# Designing a minibinder against Hcp

The target is Hcp, a type VI secretion system component from an unclassified Microbacterium.

Target sequence: MVDIFLQLPGIPGPSSATGHEQWIELTRASWGVDGAGAVHQGGGAGRGRATPDPLVVTAPTSTATPLVFEAIVTGRRFAQATLEVVRPGQVQHTAIRWEFADVQLTALDVSGAEPGFEDVFRVEARRARVAVIPPHPRGGESLNVTRGWDFAQSRPW

Starting binder: GVELLLVRATFFDKRIMELRFVVLLKEDGDEFGEPVDAFTRRYPLGDDTEIADIFAAAQREGVERAAAAR

All structures here are models, and the effects on binding are predictions that no experiment has tested.

## The first strand and the periphery

What do E3D and F32D do to the starting design, our first baseline? Binder Glu3 has no lasting target contact, while Phe32 rests against target Arg47.

Result: The variant ranks about level, and the baseline stays. Asp3 finds no partner and Asp32 only grazes Arg47, suggesting that the ring's contact contributes little.

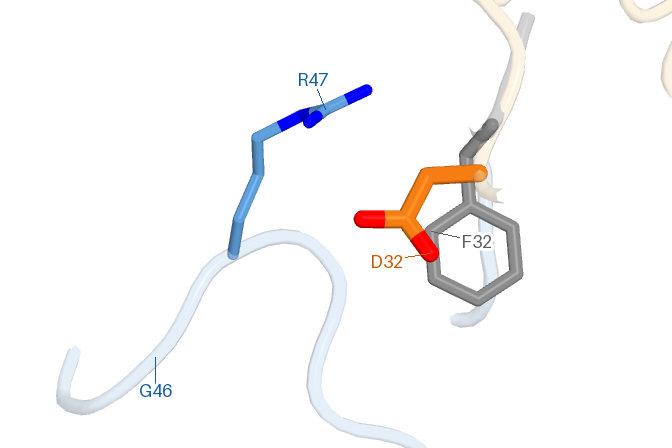
F32D beside target Gly46 and Arg47, with the old side chain gray, the new one orange and target residues blue. Each close-up shows one of several predicted models, with close polar atoms joined by dashes; the text follows the consensus of the predictions, so the two can differ.

How does V7F fare? Val7, in the binder's first strand, forms a backbone hydrogen bond with target Val33.

Result: It is a poorer predicted binder and cannot be placed reliably on Hcp. The ring may be too bulky where the two strands pair.

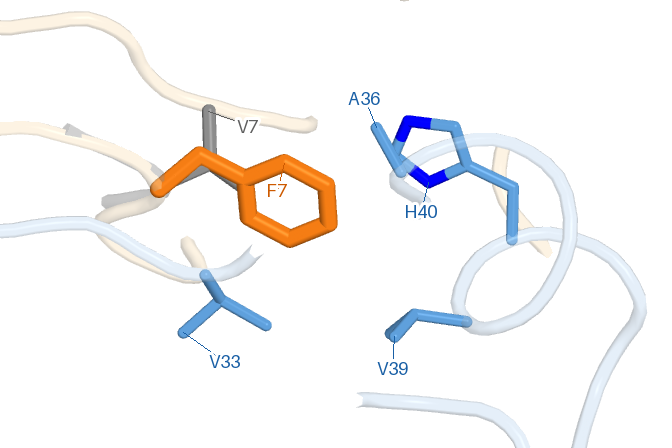
V7F near target Val33, Ala36, Val39 and His40.

What about R8H next door? Binder Arg8 lies over target Gly32 and forms salt bridges with Asp34 and Asp53.

Result: The variant ranks lower, and its binding mode is uncertain. Histidine, shorter and mostly neutral, probably cannot replace those salt bridges.

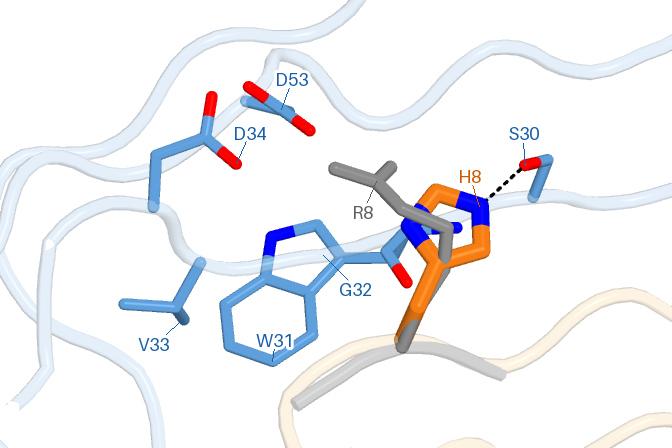
R8H near target Gly32, Asp34 and Asp53.

## The loop after the first strand

What happens with F12P and R15D together? Binder Phe12 leans on target Arg28, and binder Arg15 on target Met1.

Result: This is a better predicted binder and becomes the baseline. Pro12 makes a backbone hydrogen bond to Arg28, and Asp15 stays against Met1. Binder Lys14 trades packing against target Glu25 for Met1, and binder Leu45 gains a backbone bond to target Arg87. Binder Phe11 and Asp13 lose contacts with target Ile96 and Thr27, respectively. Proline may favor a useful loop shape, but either swap could be responsible.

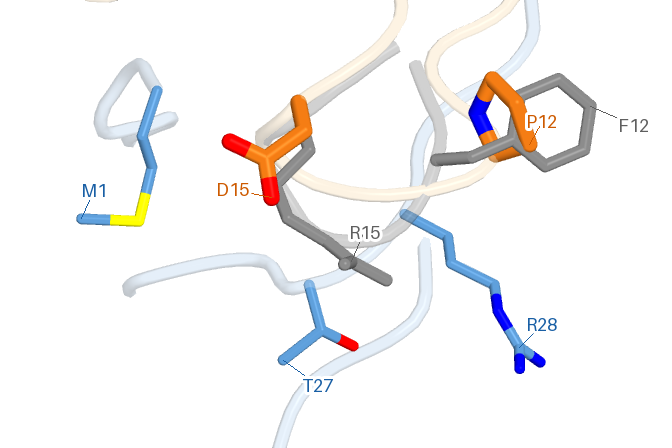
F12P and R15D near target Met1, Thr27 and Arg28.

## Across the binder's strands

Does P35A matter? Pro35, in the binder's third strand, sits against target Gly37 and Ala38.

Result: The ranking hardly moves, and the swap is dropped. Ala35 only brushes target Gly37 and Val39, so close packing here seems dispensable.

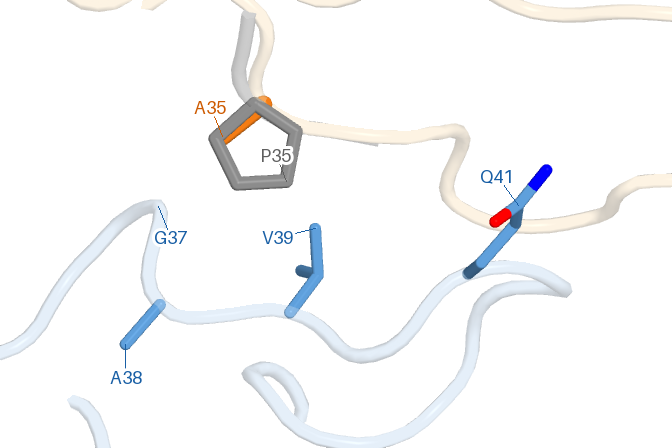
P35A near target Gly37, Ala38 and Val39.

How do L5F and F11L fare together? Binder Leu5 touches target Ala36. Binder Phe11 nestles among target Ile4, Val85 and Trp98, its backbone paired with Ala29.

Result: The pair ranks lower. Phe5 adds contact with target Val33, while Leu11 keeps Ile4 and the backbone bond but loses Val85 and Trp98. Leucine probably underfills this hydrophobic patch, although L5F may share the blame.

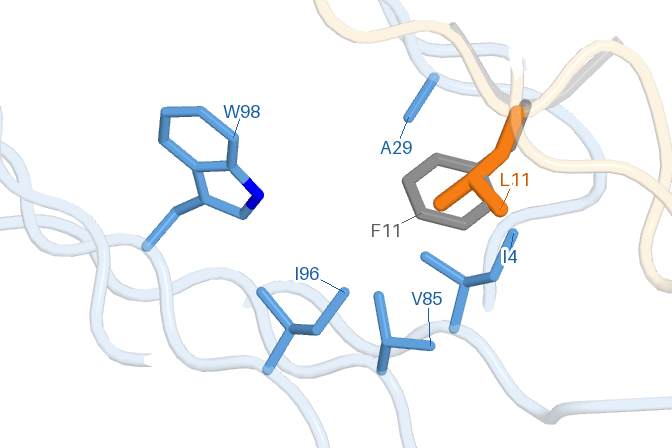
F11L among target Ile4, Ala29, Val85 and Trp98.

What does P44T do? Pro44, in the binder's third strand, has no stable contact with Hcp.

Result: The variant ranks higher, and Thr44 joins the baseline. It has no stable contact either, but a backbone hydrogen bond to target Arg87 shifts from binder Leu45 to Asp47. Removing proline may let the adjoining loop settle differently.

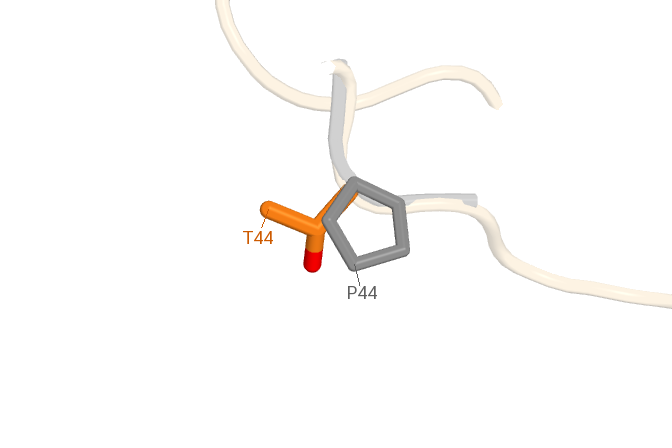
P44T, with no target residue close enough to draw.

What follows from L6F with R20P? Binder Leu6 lies against target Trp31, while Arg20, in the binder's second strand, has no regular target partner.

Result: This is a far poorer predicted binder, with no dependable placement on Hcp. Proline lacks the backbone NH used in strand pairing and may disrupt the binder's sheet. Crowding by Phe6 is also possible.

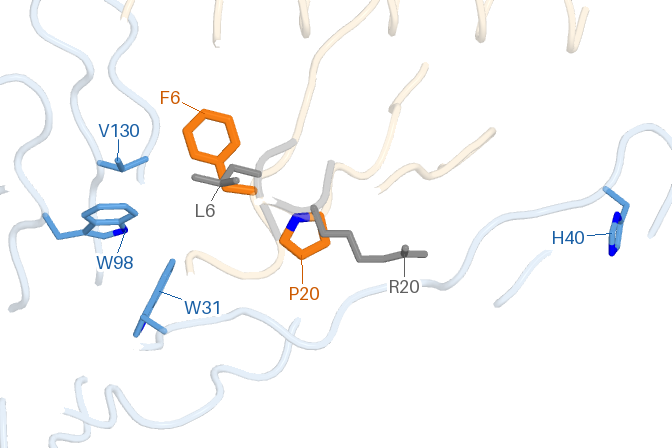
L6F and R20P, with target Trp31, His40, Trp98 and Val130.

## Charged positions and the helix

What is the effect of D13S with K26H? Binder Asp13 skims target Thr27 and Arg28, and Lys26, in the binder's second strand, makes no sustained contact.

Result: The variant ranks higher, and both swaps enter the baseline. Ser13 and His26 engage Hcp no more than their predecessors, though binder Pro35 picks up contact with target Gly37. The contacts do not clearly explain the gain.

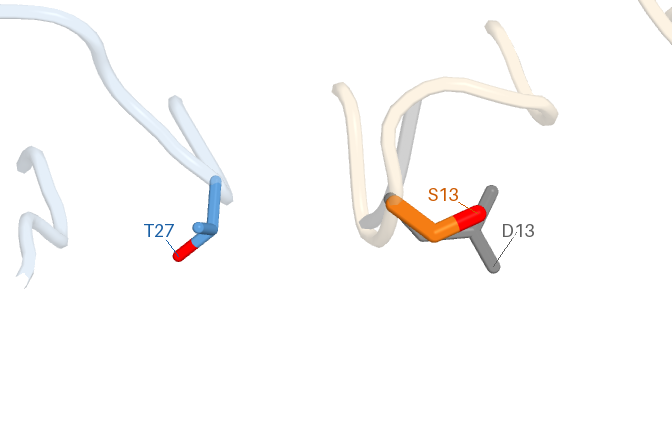
D13S beside target Thr27.

How about K14M with I51Y? Binder Lys14 touches target Met1, pairs backbones with Val2 and forms salt bridges with Asp3 and Glu25. Ile51, in the binder's helix, meets target Ala95 and Ile96.

Result: The variant ranks far lower, and the modeled complex is unreliable. Methionine cannot form salt bridges, and tyrosine may crowd the helix interface. Either could explain the drop.

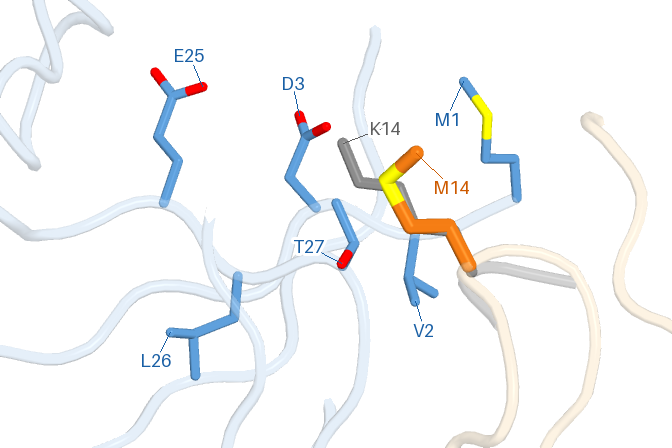
K14M near target Met1, Val2, Asp3 and Glu25.

What do R8E and D37F do together? Binder Arg8 bridges to target Asp34 and Asp53, while binder Asp37 only grazes target Val39.

Result: They make a poorer predicted binder. Glu8 loses the salt bridges and just brushes target Trp31 and Gly32, while Phe37 remains marginal. Charge repulsion is a likely cause. D37F clouds the comparison, but R8H also suggests that this acidic patch favors a positive partner.

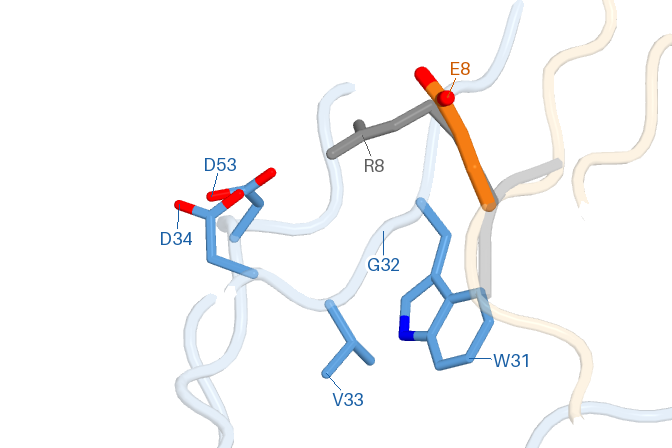
R8E near target Gly32, Asp34 and Asp53.

How do E3D and F32D fare on the current baseline? Binder Glu3 now forms a salt bridge with target Arg47, and binder Phe32 rests on target Trp149.

Result: The ranking is again essentially unchanged, and neither swap is kept. Both contacts disappear, suggesting that they add little.

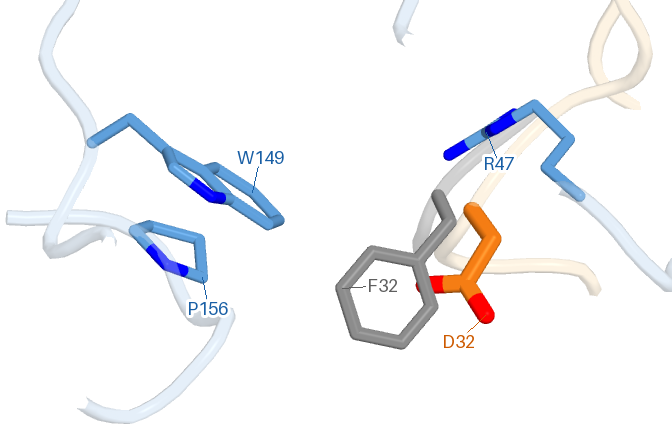
F32D near target Arg47, Trp149 and Pro156.

What does F55W do? Phe55, in the binder's helix, presses against target Ile96 and Val132.

Result: This single swap ranks far lower. Trp55 keeps Val132 but loses Ile96. Elsewhere, binder Leu6 loses target Trp31, while binder Thr10 gains packing against target Ser30. The larger ring probably fits badly enough to shift the binder.

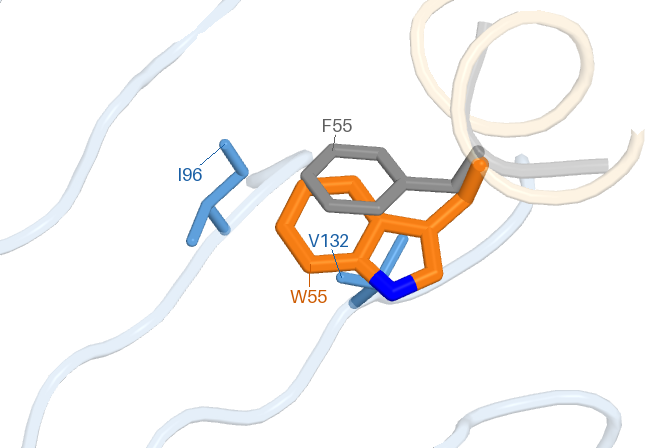
F55W beside target Ile96 and Val132.

## The sheet and the loop leading into the helix

What comes of P35Y with L45W? Binder Pro35 touches target Gly37. Binder Leu45 lies against target Val2 and shares a backbone bond with Met1.

Result: The variant is a poorer predicted binder. Tyr35 moves to target His40, and Trp45 adds packing against target Met1 and Arg87. However, binder Leu6, Val22 and Phe55 lose target Trp31, Gly37 and Ile96, respectively. The added bulk may buy local contacts at the expense of the wider fit.

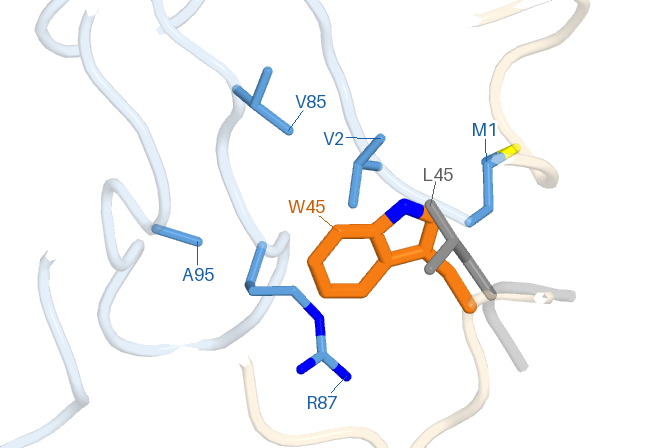
L45W near target Met1, Val2 and Arg87.

And V7S? Binder Val7 pairs with target Val33 through its backbone.

Result: The variant ranks about the same, so Val7 stays. Ser7 preserves the hydrogen bond. Taken with V7F, this suggests that the position needs backbone pairing and a compact side chain, which need not be hydrophobic.

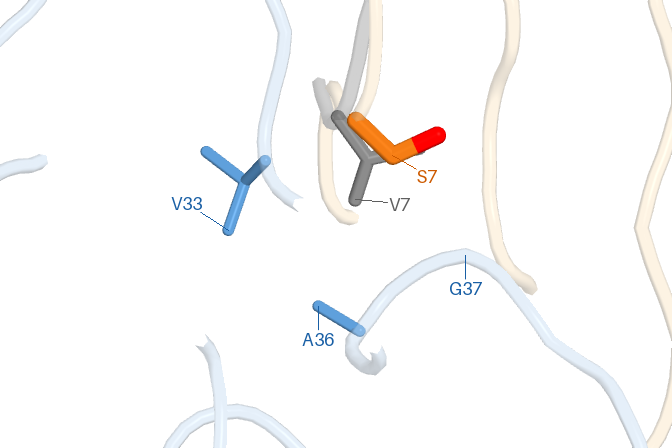
V7S near target Val33, Ala36 and Gly37.

What happens with D47A and F55Y? Binder Asp47 makes a backbone hydrogen bond to target Arg87, and binder Phe55 contacts target Ile96 and Val132.

Result: This is a far poorer predicted binder. Ala47 scarcely reaches Arg87, and Tyr55 keeps only Val132. Binder Leu6 and Pro35 also lose their packing, though Thr10 gains some against target Ser30. The resemblance to F55W suggests that even an added hydroxyl is unwelcome here, but D47A may contribute.

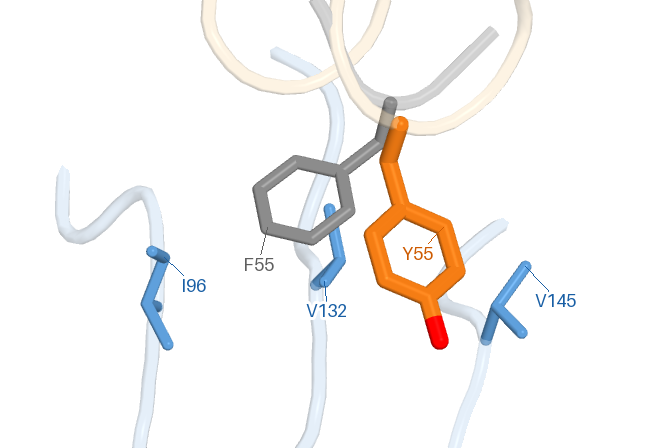
F55Y near target Ile96, Val132 and Val145.

## What Hcp wants from a binder

The best design carries F12P, D13S, R15D, K26H and P44T. It is a far better predicted binder than the start, with a confidently modeled interface.

Final binder: GVELLLVRATFPSKDIMELRFVVLLHEDGDEFGEPVDAFTRRYTLGDDTEIADIFAAAQREGVERAAAAR

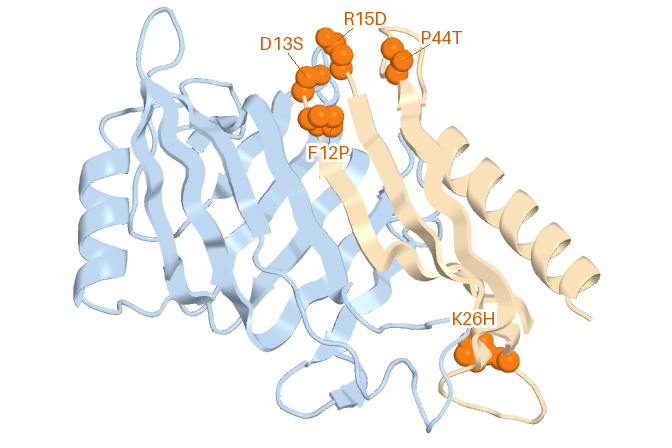
The final complex, with Hcp pale blue, the binder pale orange and side chains that differ from the start as orange spheres.

The predictions favor a binder that extends the target's sheet, pairing the backbones of binder Val7, Ala9 and Phe11 with target Val33, Trp31 and Ala29. Binder position 7 accepts compact valine or serine, while phenylalanine ranks lower.

They also favor well-fitted hydrophobic side chains. The clearest case is binder Phe55 against target Ile96 and Val132. Paired swaps give weaker support for keeping aromatic Phe11 and aliphatic Leu6, Leu45 and Ile51 in the binder.

The acidic patches appear to prefer long, positive side chains: binder Arg8 for target Asp34 and Asp53 and, less certainly, binder Lys14 for target Asp3 and Glu25. Target Arg87 is held by the backbone of binder Gly46, Asp47 and Thr49.

The predicted gains come from swaps mostly in or beside loops, leaving these anchors in place. The models argue against enlarging the hydrophobic anchors, removing the positive charge at binder position 8 and, tentatively, putting proline in the binder's second strand.